Scientist: Our target is a DUF3558 domain-containing protein from Allosaccharopolyspora coralli. The site is a sheet of strands edged by loops and helices.

Target sequence: MKMRLKSCALVASATVLTAGCAAGGSGSPEAQQQPPERPGNSISVSNPKNAAGPEVCQLLPPDAAAQVGVEPNGEVDDKNINPDAPDTCAWESSDGSLSVSFAPVEGRSLQAYYDTKNQYQTYEEFEISGHPAVIATKDDTMNGSCDVWVATKPDQVVGSTVFLPSEDSGEVDPCEVNKKMFELSMPSWPAA

Starting minibinder: PPRLALLLFAFPLIDDPDLYYYIVDQFEEYFEDDDDGDYDDEEIREYYRFVYKKIYRYQLANP

Modelled complex:
């Protein structure tokens, strides 16, 4: 019996265009070349959510917690010496080595992070589930933390900090874990 | 104390004295005094996470 591997036939007639008379020239256009005009109400969210309505620890459903690798019961952080701080819920793995969080913030626009981008060690603008988002991490000295902010509506954001276990630092991207948290959780958040 | 040196090294942005002393007090209460102050990488990372979470939550009102 002869066994033969079938190669996939590539039909892609290389329309590798040299019609690169690209009137754009090169590079990613929007993130780099945009003028810093502040449109007065520029944050547009096509499917708005209200993440501040639920109890904060309900923002991570139990099945999402399992997929991230944390215990399903979160704990609300004490407001410490800042009673005006937004409520934050944190979830940890059973040994406490992995930590994730959600902090919904009313009355804040993602514009606040655009305006302060130079203060962050790691900064990136992107989208999660059709929502504008930023990575805005001030300090990742340990190579295991990431801060993400997502606009749920024009004047509400949700922040999340991920801290990886030490054995995962340099092997796992904490920002990808953070993005996964939002992707798994946001469908469960009420519509605004 | 050696733990305070870790705070000053890891978090040079703590310039609010009320926050600074609050964090020091919480740190000393949460981490019992060690008699030799010899810390491995996991302990240093735990101290870093503790301090960073406290700073982060304090600053949520002022991005």

Colleague: All structures and outcomes here are computed, not measured. The binder has 63 residues, so higher numbers always belong to the target.

Scientist: The first trial is Y48M with R49K, in helix 3. Y48 touches D139 and M142; R49 touches G96, S97 and F163. What's the predicted effect on binding?

Colleague: Negative. No reliable pose emerges. Their hydrogen bonds to the target backbone may matter, but neither swap is isolated.

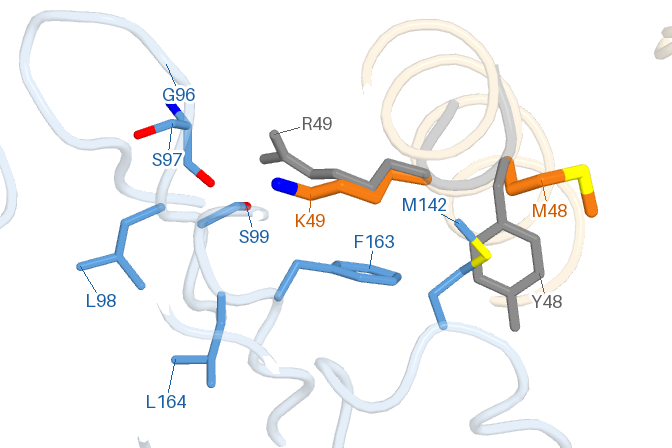
Y48M and R49K near target G96, S97, M142 and F163, with old side chains gray, new ones orange and target residues blue. Each close-up shows one of several predicted models, with close polar atoms joined by dashes; some don't hold up in repeat predictions, and the text doesn't count them.

Scientist: P1M and E32G change loop residues without steady target contacts. Is predicted binding better, or not?

Colleague: Not better; about the same, so we keep the starting design. The pose shifts, but both positions stay off the interface.

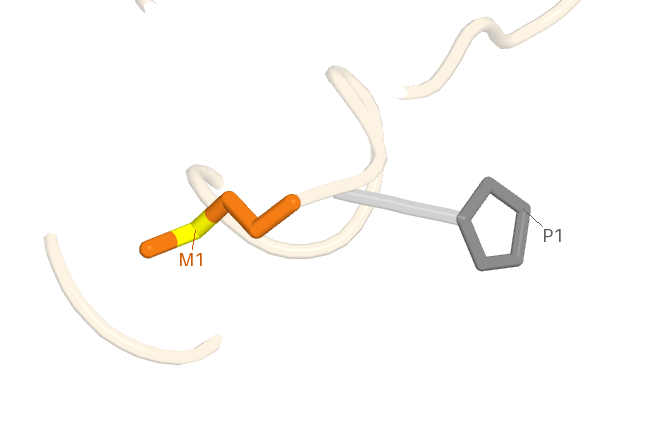
P1M, with no target residue close enough to draw.

Scientist: L19, in helix 2, rests against I81. Is predicted binding lower or higher after L19Y?

Colleague: Lower, with no dependable pose. Tyrosine may be too bulky here.

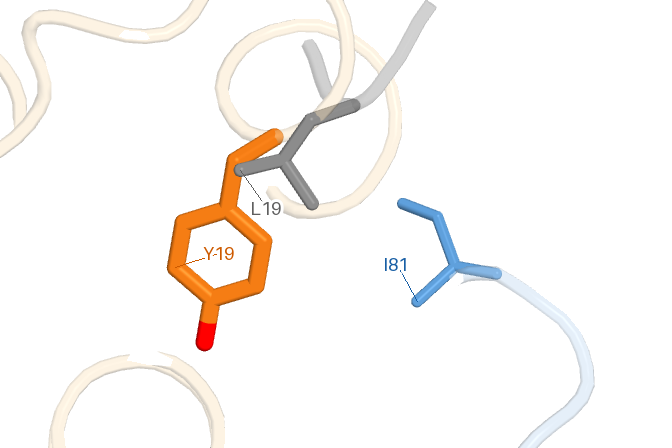
L19Y beside target I81.

Scientist: Now F9H, R45A, Y56F and A61T. F9 has no steady contact, R45 touches M142, S166 and S169, Y56 meets W149, and A61 grazes the N82 loop. The predicted effect?

Colleague: Strongly positive; this becomes the working design. In a shifted pose, F56 lies against D147, W149 and G159 through T161, and T61 meets N82 and A85. A45 brushes S166, while H9 stays free. Losing the hydroxyl may seat ring 56 better on the sheet, though all four swaps share the credit.

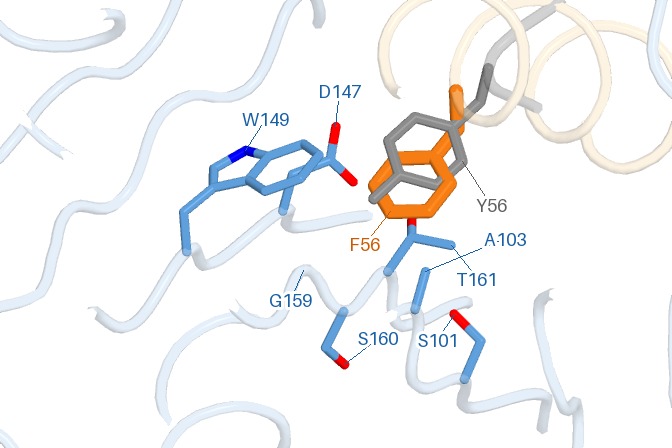
Y56F among target D147, W149, G159, S160 and T161.

Scientist: Take A10E, F11L, Y48F and K53L. A10 has no steady contact, F11 grazes D139, Y48 hydrogen-bonds to D139 and S145, and K53 pairs with E92. Is modelled binding better?

Colleague: No, far worse. F48 moves to M142 and L53 only brushes T161. Losing the hydroxyl's bonds and the salt bridge probably contributes.

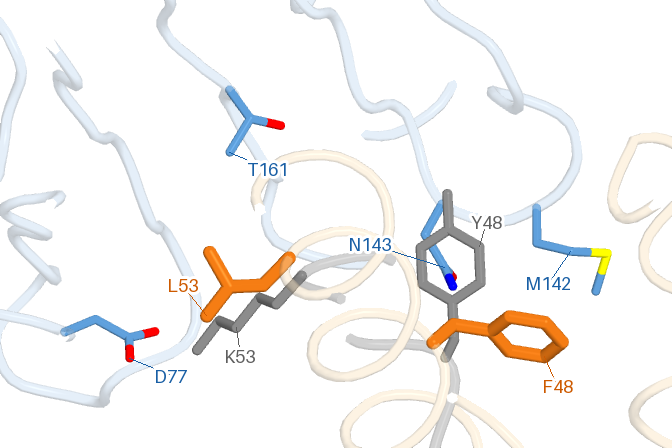
Y48F and K53L with target D77, M142, N143 and T161.

Scientist: A5E, in helix 1, and D33T, in a loop, replace residues off the interface. Lower or higher predicted binding?

Colleague: Higher, and both join the working design. The pose shifts, but neither touches the target steadily, so contacts don't explain the gain.

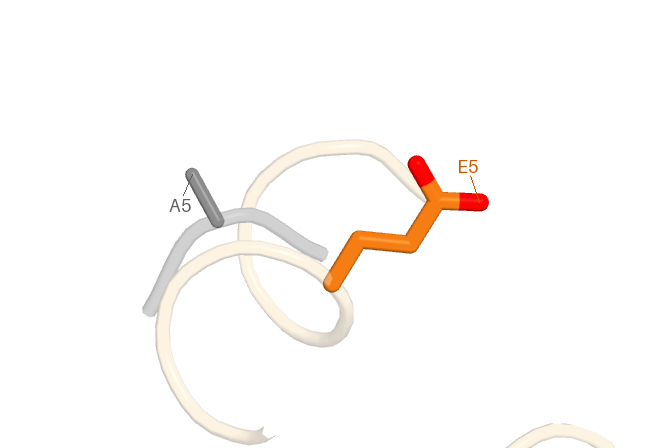
A5E, with no target residue nearby.

Scientist: Next, F27Y, Y48M, Y52I and R57M. F27 has no steady contact. Y48 bonds to D139 and S145, Y52 to K138 and D147, and R57 to D77, T88 and nearby backbone. What's the computed effect?

Colleague: Negative. M48 and M57 make only glancing contact, while I52 keeps S145 and F163. These nonpolar side chains cannot replace the hydrogen bonds, a likely cost.

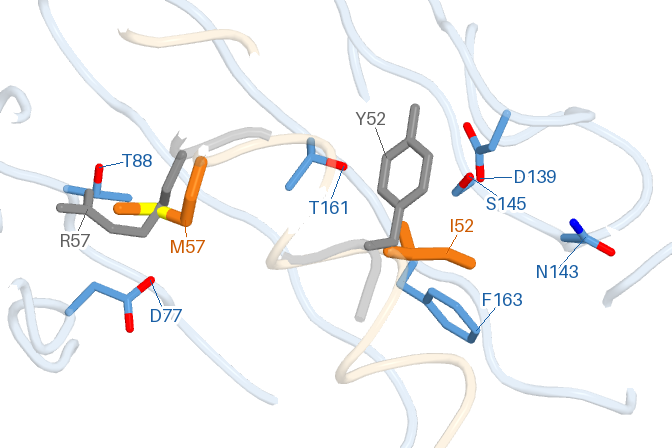
R57M and Y52I near target D77, T88, S145 and F163.

Scientist: F56 lies on the sheet around W149, and L60 touches P86, A103 and W149. Is predicted binding better after F56I with L60T?

Colleague: No, much worse, without a trustworthy pose. Smaller, beta-branched side chains may underfill this patch and suit the helix less.

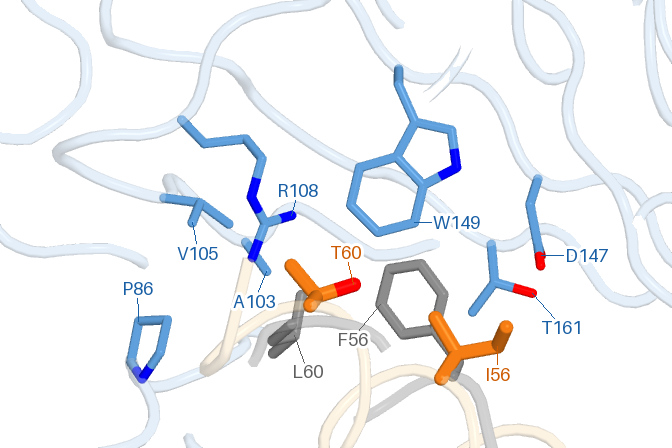
F56I and L60T near target P86, A103 and W149.

Scientist: Consider L13F, R49E, R57L and L60K. The old residues touch K138, F163, D77 and W149, respectively. Is expected binding lower or higher?

Colleague: Far lower, and the binder can't be placed reliably. Removing a salt bridge while putting charges against hydrophobic surfaces could explain it.

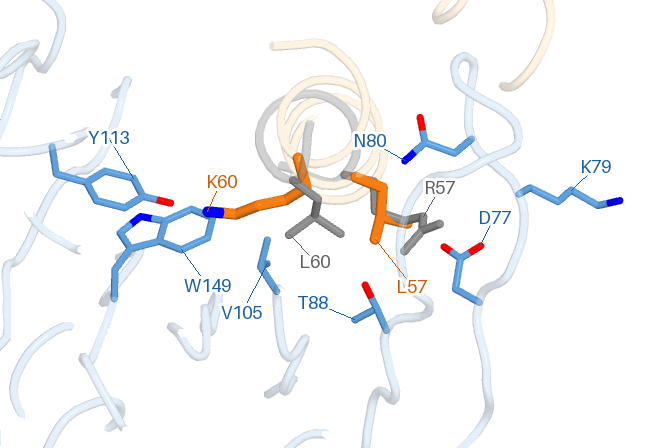
L60K and R57L near target D77, T88 and W149.

Scientist: A45 brushes S166, and R57 forms a salt bridge with D77. What's the predicted effect of A45N with R57E?

Colleague: Negative. N45 gains a hydrogen bond to S166, but E57 puts negative charge beside D77. Repulsion plausibly outweighs the new bond.

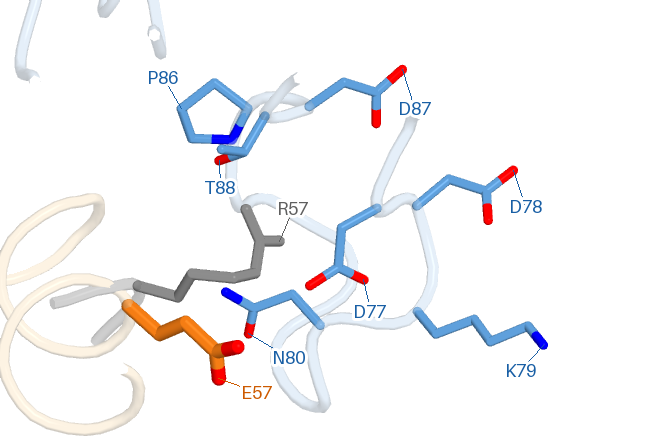
R57E beside target D77, N80 and T88.

Scientist: L19 now only grazes I81. Is modelled binding better after L19I, or not?

Colleague: Not. It's far worse, with no reliable pose. That light contact doesn't explain it. Since tyrosine also lost, leucine's shape may support the binder's own packing.

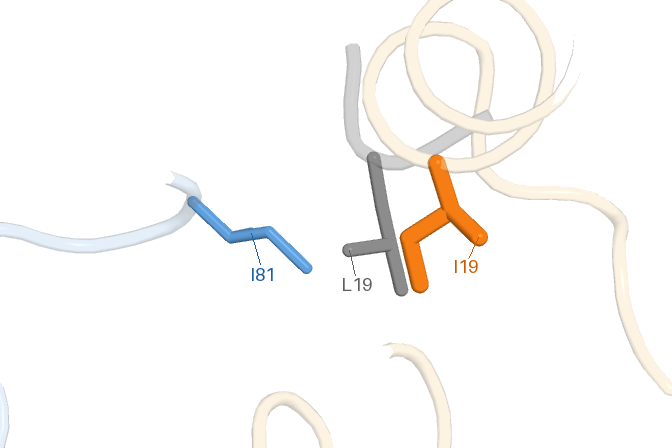
L19I beside target I81.

Scientist: L13, in helix 1, leans on K138. Lower or higher predicted binding after L13K?

Colleague: Lower. K13 reaches Q119, Y120 and Q121, and its backbone bonds to K138, but K53 loses its bridge to E92. The local gains may come at the expense of fit elsewhere.

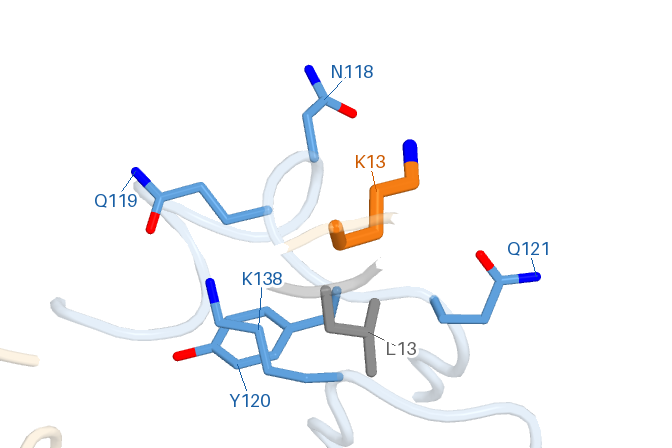
L13K near target Q119, Y120, Q121 and K138.

Scientist: T61, late in helix 3, touches N82 and A85. What's the computed effect of T61I?

Colleague: Strongly negative. I61 keeps both neighbours, yet Y48 loses F163 and K53 loses E92. A larger, nonpolar group against this loop may disturb the helix's seating.

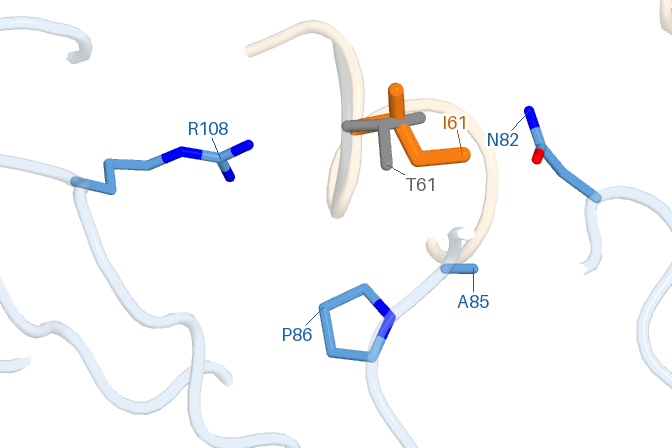
T61I beside target N82 and A85.

Scientist: Y52 hydrogen-bonds to D147 and the K138 backbone, and touches S145 and F163. Is predicted binding better after Y52F?

Colleague: Better, yes, by a lot, and it enters the working design. F52 sits against D139 and F163, while H9 and L13 gain contact with D139. Perhaps the hydroxyl's bonds didn't repay its removal from water, or its absence lets helix 1 settle in.

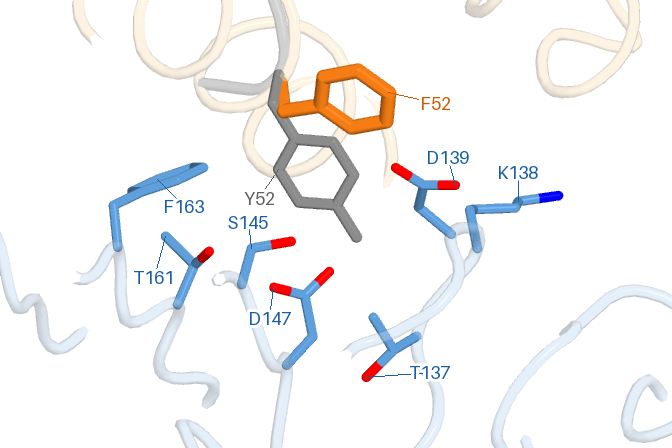
Y52F among target K138, D139, D147 and F163.

Scientist: Now Y48F, F52Y, R57Q and T61M. Y48 bonds to D139 and S145, F52 touches D139 and F163, R57 pairs with D77, and T61 bonds to N82. Lower or higher modelled binding?

Colleague: Far lower. Y52 bonds to D139, but F48 moves to M142, Q57 only skims D77 and D78, and M61 lacks the N82 bond. Several polar losses probably add up.

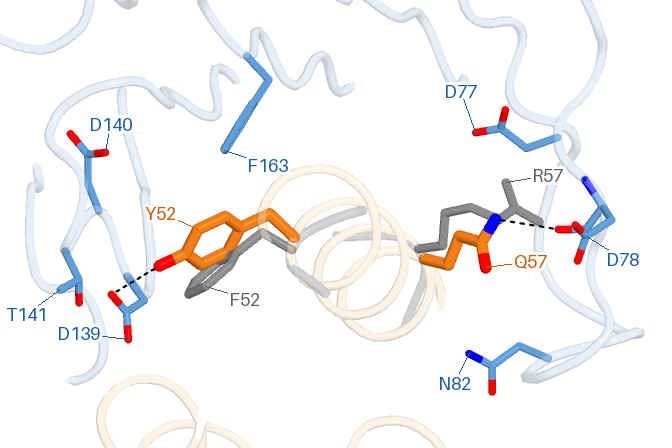
R57Q and F52Y near target D77, D78, D139 and F163.

Scientist: P1M with I44L changes the binder's first residue and one in helix 3, neither in steady target contact. The predicted effect?

Colleague: Strongly negative. Neither gains a contact, but H9 and L13 lose D139. P1M was in a neutral pair earlier, so I suspect an indirect effect of I44L, though this trial doesn't isolate it.

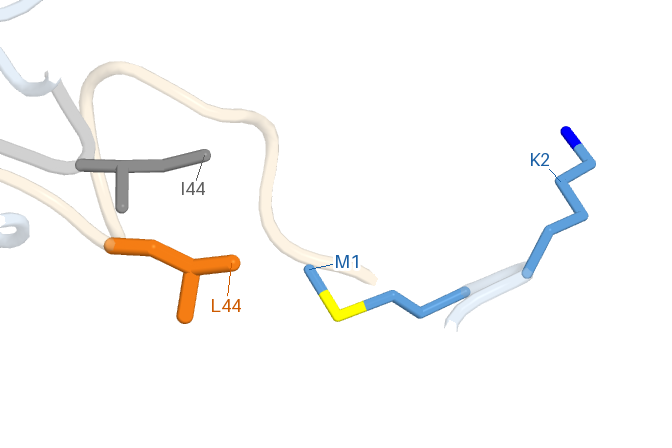
I44L with the target's M1 and K2.

Scientist: Try L13F, D15S, F52L and K53R. L13 and F52 touch D139, loop residue D15 pairs with K138, and K53 with E92. Is expected binding better?

Colleague: No, it's worse. R53 preserves lysine's contacts and F13 touches K138 and D139, but S15 loses the salt bridge and L52 keeps only F163. Those losses may be responsible.

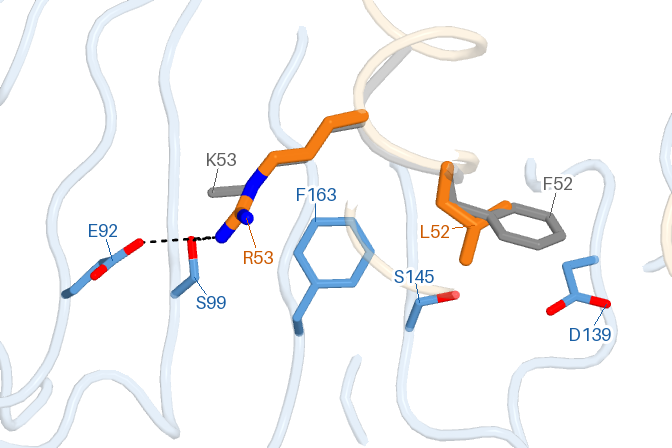
K53R and F52L near target E92, S99, D139 and F163.

Scientist: And L13I, D15Q, F52M and R57M? Again L13 and F52 touch D139, D15 pairs with K138, and R57 with D77. Lower or higher predicted binding?

Colleague: Much lower. The pose shifts, I13 and Q15 disengage, and M57 retains only T88, although M52 keeps its neighbours. Losing both salt bridges likely contributes.

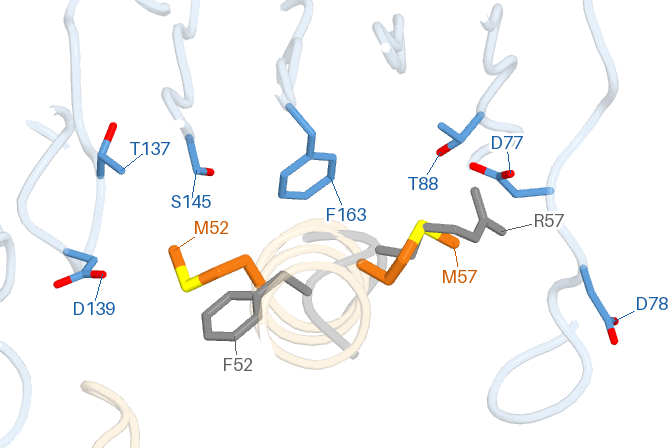
R57M and F52M near target D77, T88, D139 and F163.

Scientist: Which design comes out best overall?

Colleague: The one carrying A5E, F9H, D33T, R45A, Y52F, Y56F and A61T. Its interface is confidently modelled, and its predicted binding is far better than the start's.

Final sequence: PPRLELLLHAFPLIDDPDLYYYIVDQFEEYFETDDDGDYDDEEIAEYYRFVFKKIFRYQLTNP

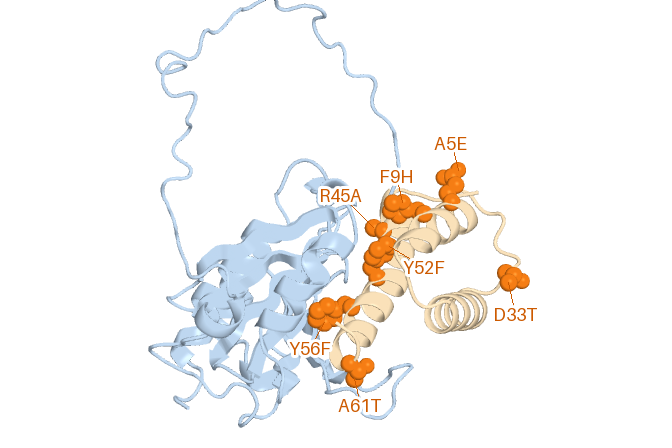
The final complex, with the target pale blue, the binder pale orange and side chains changed from the start as orange spheres.

Scientist: So what does this target want from a binder?

Colleague: The predictions favor helix 3 laying hydrophobic side chains across the sheet: F52 against F163, and F56 and L60 around A103 and W149. Phenylalanine over tyrosine at 52 is the clearest gain, because it was tested alone.

Around that core, they favor matched polar groups: Y48's hydroxyl for D139 and S145, positive K53 and R57 for E92 and D77, and small, polar T61 beside N82. H9 and L13 add contact with D139, and D15 pairs with K138. Much of this evidence comes from grouped swaps.

They disfavor stripping those polar groups, placing an acid at 57, shrinking 56 and 60 together, or using lysine at 13 or isoleucine at 61. They also favor keeping L19 and probably I44, despite how little those residues touch the target.